# Mutating a nanobody against a YdhG-like protein

The surface covered by this nanobody was a patch of strands and loops, rich in aromatic side chains, with a more polar edge near the target's N-terminus. The target was a YdhG-like domain-containing protein from Cytophagales. All structures and binding outcomes here are computational predictions, and none was measured.

Target sequence: MTASNKVAENVDDYIADFPDEVKNRLLQLRNLIKSTVPEVEEYISYAMPAYTYHGVLIYFSAFKNHIGLYSVPNLHPDFLEKFKPYKTGRGSVQFPHNKALPLDFIKEILEFRISENLKK

Starting nanobody: QVQLQESGGGLVQAGGSLRLSCATSTHFTNLFAMAWFRQAPGKEREFVAVLKLFDGSTDYANSVKNRFTISRDNAKNTVYLQMNSLKPEDTAVYYCAASQKANDGTGESDYDNWGQGTQVTVSS

Co-folded model of the target and the binder:
């Protein structure tokens, strides 16, 4: 039976609805974002955690078998090779649940996105 | 509870076109995806098209690719299905669906918000 699909009102509520294994992974990602960008605005948009810092910074969402990260520079020349190990779409990347989150790479993504937003 | 209302169905000759509409009771920022499914008599409900609302990306069943286009009007909180080059095998009840959580968007179980359906009949 599918849940009610009520949109979580904040990121705490969003994360609370997942099994412990996925919840821990979402907390790792959230903590990395907030430690990298202490002044980030955190909210829910399109039913997923959303972050702004001088404009849109990043979104993330959990799926059955992966975490999706959105607004990533996967088509930027400096990042083409770095994204090759991962399944990607336009501005998106998937991180499978059965592998450790690449926190150093995700931090590199965040720092690049911060730099882009500050040049605007 | 998200309310969905389909309209635009009807009778059309093979090769013709129809545009279906699905109005939602909520802002698109409260939704992850909207989709169209269809059910012909005696068959299971099948995926037709999905629109991911955060980035506008779309996907289509192979049987309708290049003939059907899903689109939206953000101001009206309405999603459309433009159906061109219609064939008798497109005859079905068409259902609008909406999801409030991330999913691939092509499975019936990805949605628990459904419209009542609108009949499309394509005559030869």

Numbering is sequential along each chain, rather than by an antibody scheme. In the nanobody's CDR1, T29 made a backbone-to-backbone hydrogen bond with target Y46 and packed against it, while F32 lay on target F63. In CDR2, L53 met target Y46, and F54 rested against target Y46, M48 and Y70. CDR3 placed A102 on target F63, Q100 along target N5, K6 and V7, and D112 against target N5.

Each trial mutated the current lead, meaning the best design so far, initially the starting nanobody.

## Trial 1: T29A+L31H+F32I

In CDR1, T29 held target Y46, L31 grazed target Y46 and A47, and F32 covered target F63. The triple mutant was predicted to bind much more weakly. It could not be placed reliably on the target, so lost aromatic packing is only one possible explanation.

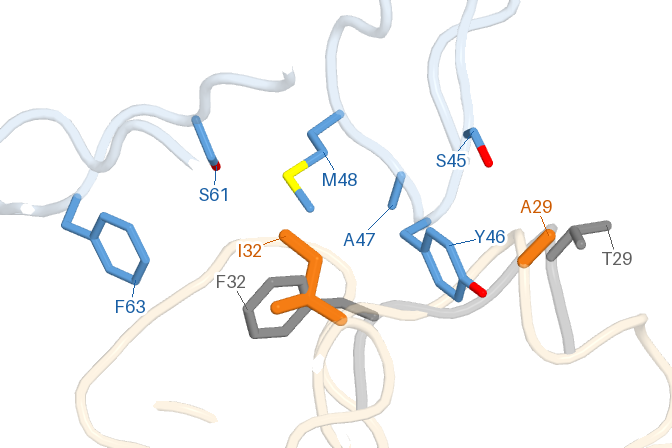
T29A and F32I beside target Y46, M48 and F63, with old side chains gray, new ones orange and target residues blue. These views use one predicted model apiece and draw its polar contacts as dashes; the description keeps to bonds found in a majority of the models.

## Trial 2: N30G+F32T+N113F

N30 and N113 only brushed target V7 and N5, respectively, whereas F32 packed against target F63. Predicted binding was far weaker, and no dependable pose emerged. Threonine offers much less nonpolar surface than phenylalanine, and glycine can loosen a loop, but the three effects could not be separated.

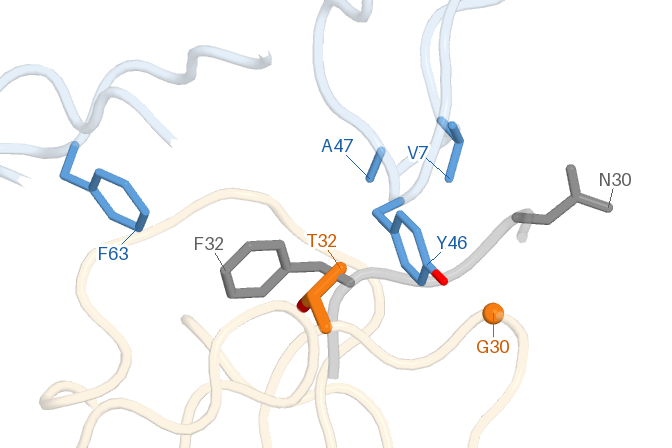
F32T and N30G with target V7, Y46, A47 and F63.

## Trial 3: Q100H+A102I+D104L

Q100 hydrogen-bonded to the backbone of target N5 and lay along target N5 to V7. A102 sat on target F63, which D104 skimmed. This variant was predicted to bind much more weakly, with its position on the target unresolved. Histidine may have lacked glutamine's flexible reach, or isoleucine may have crowded the space that alanine occupied.

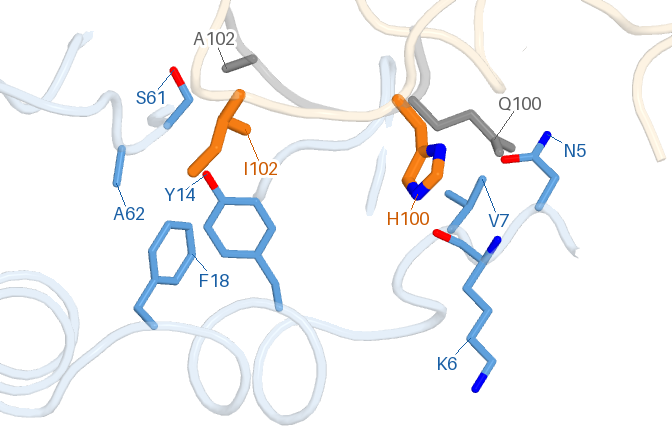
Q100H and A102I near target N5, K6, V7, S61 and A62.

## Trial 4: S109E

S109, in CDR3, had no consistent contact with the target. Glutamate left predicted binding about the same and was not kept. It found no steady partner either, presumably leaving its charge in solvent.

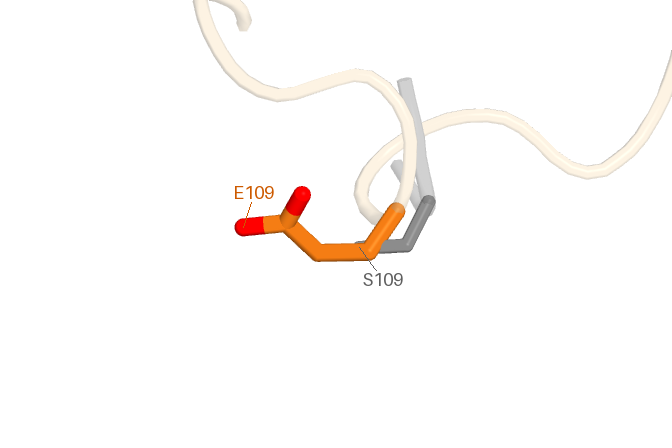
S109E, with no target residue near enough to be drawn.

## Trial 5: D112I

D112 rested against target N5. With isoleucine there, the nanobody was predicted to bind about as tightly as before, so the starting design remained the current lead. I112 still met target N5, and the nanobody's F32 gained contact with target M48. The negative charge at 112 therefore seemed dispensable.

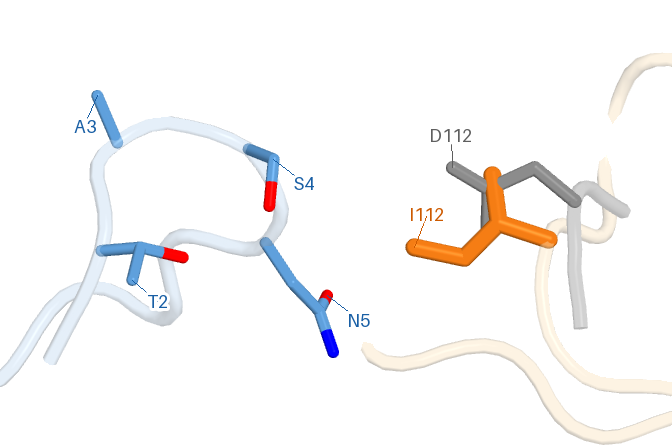
D112I beside target T2, A3, S4 and N5.

## Trial 6: L31K+F54Y+D104G

F54 packed against target Y46, M48 and Y70, while L31 lightly touched target Y46 and A47, and D104 grazed target F63. The prediction was for much weaker binding, without a trustworthy pose. Burying tyrosine's hydroxyl in a largely nonpolar site could have been costly, although the lysine or glycine could equally have been responsible.

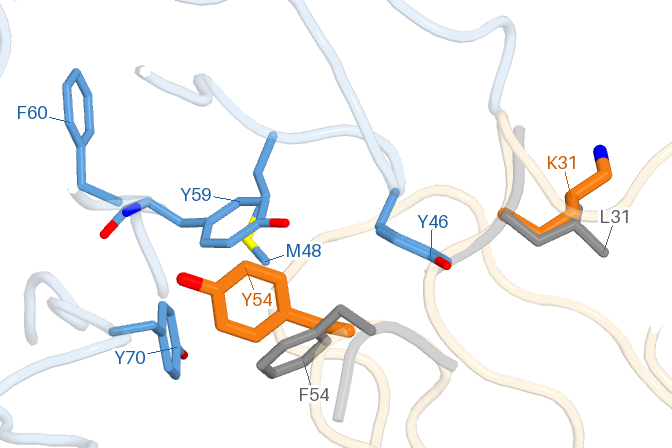
F54Y and L31K laid onto the earlier design's pose, with target Y46, M48, Y59 and Y70.

## Trial 7: F54V

Here the F54 ring, lying against target Y46, M48 and Y70, was replaced on its own. The variant was predicted to bind more tightly and became the current lead.

V54 kept those partners and added target Y59, while the nanobody's F32 now reached target M48. A smaller residue gaining contacts suggests that the ring had held the surfaces apart and that compact valine let them settle together. The new F32 contact was probably insufficient alone, since it had also appeared with D112I without benefit.

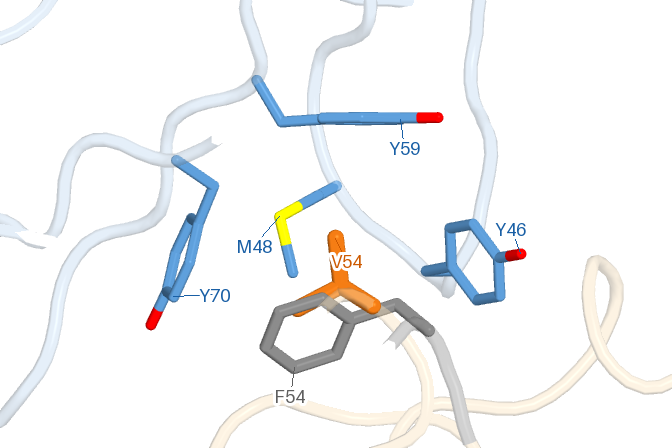
F54V among target Y46, M48, Y59 and Y70.

## Trial 8: T29S+V54I+D55T

T29 bonded to and packed against target Y46, V54 sat among target Y46, M48, Y59 and Y70, and D55 leaned on target Y70. Relative to the current lead, the mutant was predicted to bind much more weakly.

S29 kept the backbone hydrogen bond but lost the packing. I54 and T55 retained their predecessors' partners, and T55 added a backbone hydrogen bond to target R90. Losing threonine's methyl at 29 or adding bulk at 54 may have mattered, but the contacts hardly explain so large a drop.

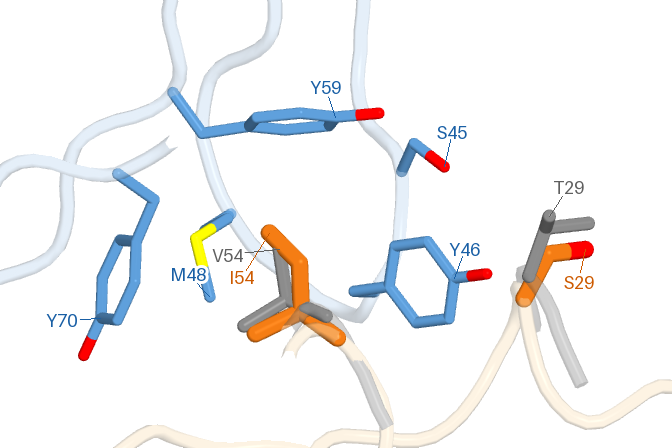
V54I and T29S with target S45, Y46, M48, Y59 and Y70.

## Trial 9: N103G+D112R+N113Y

Within CDR3, N103 brushed target F63, D112 contacted target N5, and N113 by now had no steady partner. Tighter binding was predicted, and all three mutations joined F54V in the current lead.

The contacts scarcely changed: G103 still grazed target F63, R112 lay on target N5, and Y113 made no lasting contact. Altered loop flexibility or charge might have helped, but no single mutation can take the credit.

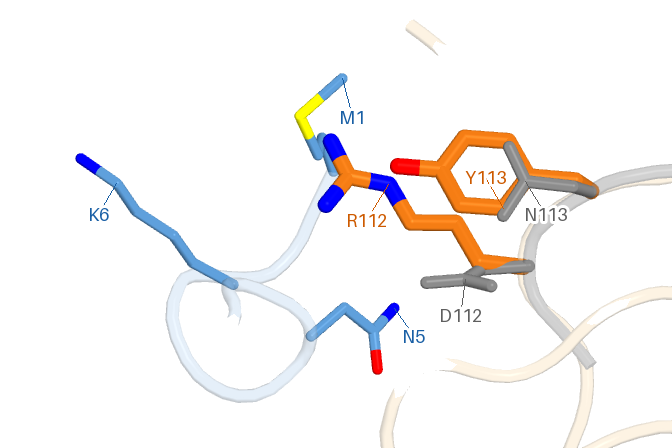
D112R and N113Y near target M1, N5 and K6.

## Trial 10: L31V

L31 made only glancing contact with target Y46 and A47. The valine variant was predicted to bind more weakly. V31 still brushed target Y46 but no longer reached target A47. Leucine's extra length may have helped fill the interface rim or support the shape of CDR1.

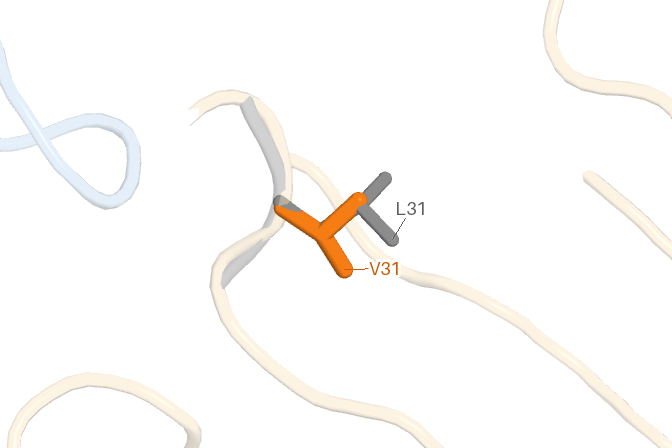
L31V, with no target residue within drawing distance.

## Trial 11: G103S

G103 lay just within reach of target F63. Serine made no appreciable difference to predicted binding, so glycine stayed. S103 touched the same ring just as lightly, suggesting that glycine's unusual backbone freedom was not required.

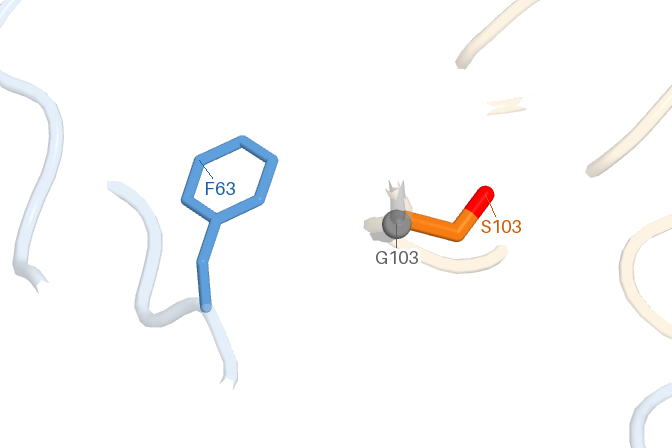
G103S next to target F63.

## Trial 12: T29I+F32P+G103L

T29 engaged target Y46, F32 bridged target M48 and F63, and G103 skimmed target F63. Together, the mutations weakened predicted binding.

I29 preserved the backbone hydrogen bond without the packing, P32 lay against target Y46 and A47 instead, and L103 only grazed target F63. Elsewhere, the nanobody's Q100 gained a hydrogen bond to the backbone of target N5, and D104 packed against target F63. These gains apparently failed to offset the contacts lost in CDR1.

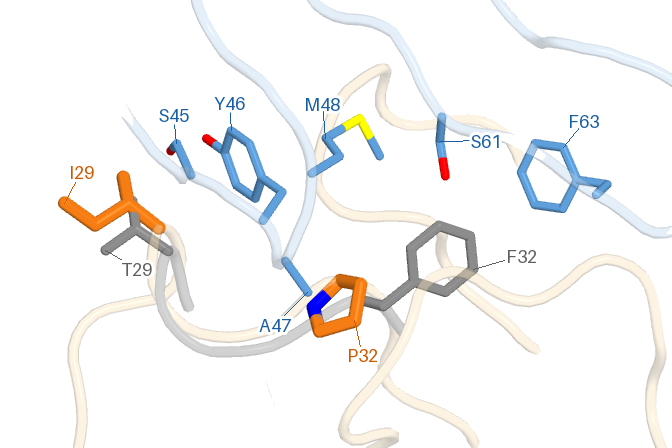
F32P and T29I with target Y46, A47, M48 and F63.

## Trial 13: L31M+F32S+A102M

L31 bordered target Y46 and A47, F32 spanned target M48 and F63, and A102 met target F63. This combination was predicted to bind far more weakly.

M31 merely brushed target Y46, and S32 had only faint contact with target Y46 and A47. M102 now packed against both target M48 and F63, but a flexible chain arriving from CDR3 may have been a poor substitute for the CDR1 ring.

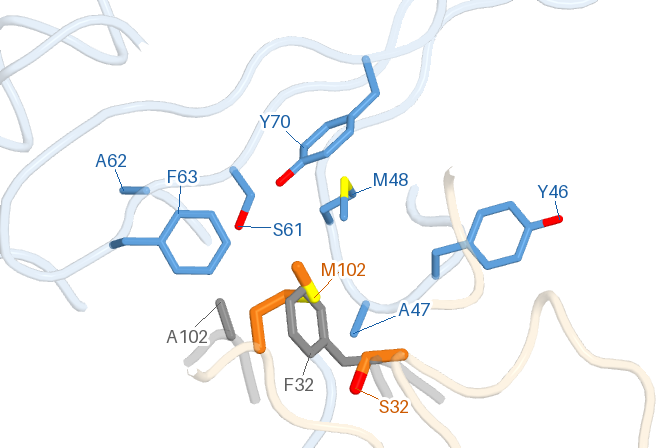
A102M and F32S near target Y46, A47, M48 and F63.

## Trial 14: T29Q+F32I+Q100M

In the current lead, T29 held target Y46, F32 covered target M48 and F63, and Q100 rested on target V7. Much weaker binding was predicted for the mutant, and no reliable complex was obtained. Disturbing several parts of the footprint at once plausibly left too little to orient the nanobody.

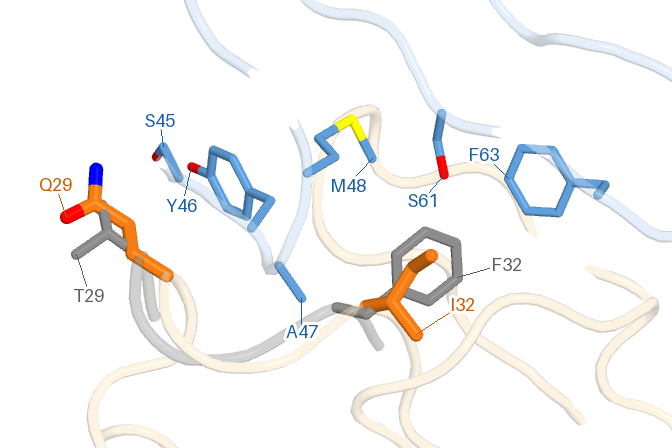
F32I and T29Q beside target S45, Y46, M48 and F63.

## Trial 15: R112K

R112 lay against target N5. The lysine version was predicted to bind about equally well, and arginine was retained. K112 made the same contact, as aspartate and isoleucine had, consistent with a tolerant position at the edge of the site.

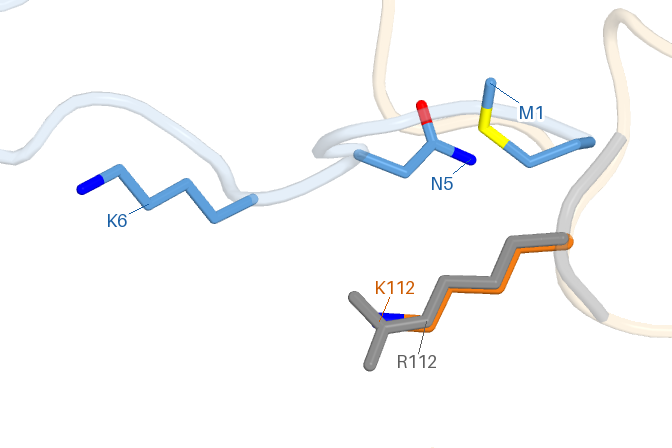
R112K with target M1, N5 and K6.

## Trial 16: T29F+F32M+Q100Y

The residues replaced were T29 on target Y46, F32 on target M48 and F63, and Q100 on target V7. The resulting nanobody was predicted to bind much more weakly. Its pose was too uncertain for contacts to be assigned. Rings at 29 and 100 may have been too bulky, and methionine lacks phenylalanine's flat packing face.

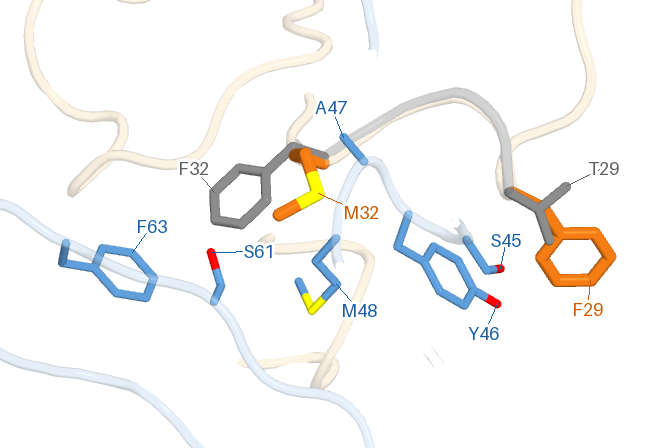
T29F and F32M laid onto the earlier design's pose, near target Y46, M48 and F63.

## Trial 17: F28D

F28, in CDR1, only grazed target Y46. With aspartate in its place, predicted binding became far weaker. D28 had no steady target contact, and its neighbor T29 lost its packing against target Y46, while N30 gained contact with target V7. These changes suggest that the phenylalanine supported the loop conformation that presented T29 to the target.

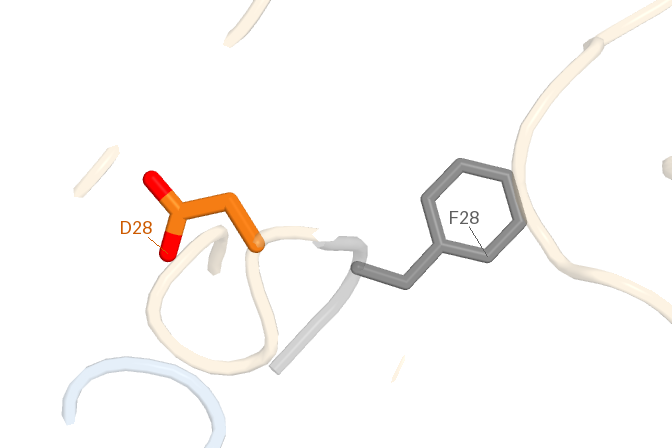
F28D, with no target residue close enough to appear.

## The final design: F54V+N103G+D112R+N113Y

The best design overall was the one from trial 9. It was predicted to bind much more tightly than the starting nanobody, although confidence in its modelled interface was only moderate.

Final sequence: QVQLQESGGGLVQAGGSLRLSCATSTHFTNLFAMAWFRQAPGKEREFVAVLKLVDGSTDYANSVKNRFTISRDNAKNTVYLQMNSLKPEDTAVYYCAASQKAGDGTGESDYRYWGQGTQVTVSS

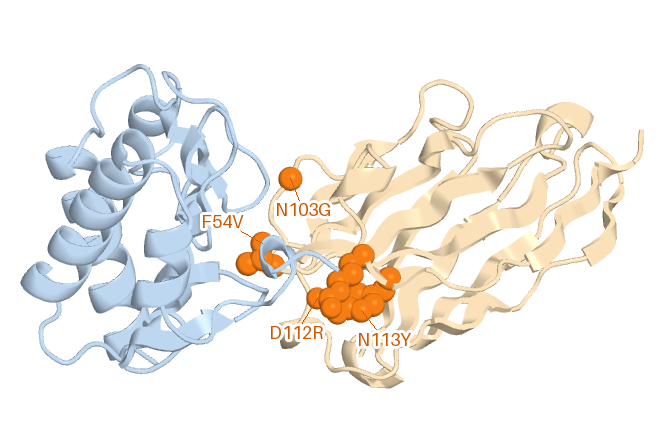
The whole final complex, with the target pale blue, the nanobody pale orange and side chains that differ from the start as orange spheres.

## What this target wants from a binder

The predictions favored close nonpolar packing against target Y46, M48, Y59, F63 and Y70. The clearest preference was for a compact hydrophobic residue at nanobody position 54, where valine outperformed phenylalanine. It was flanked by L53 on target Y46 and D55 on target Y70.

In CDR1, the favored arrangement had threonine at 29, combining a backbone hydrogen bond with packing against target Y46, and an aromatic ring at 32 across target M48 and F63. In CDR3, it had glutamine at 100 against target V7 and a small alanine at 102 against target F63. Every variant altering these positions was predicted to bind more weakly, but all carried several mutations, so the individual requirements remain inferences.

Single mutations argued against shortening the nanobody's L31 or placing an acid at 28, even though both positions made little direct contact. Bulk at 54 and simultaneous changes to the main contact residues were also disfavored. The predictions left more freedom elsewhere in CDR3, accepting glycine or serine at 103, serine or glutamate at 109, and varied side chains at 112.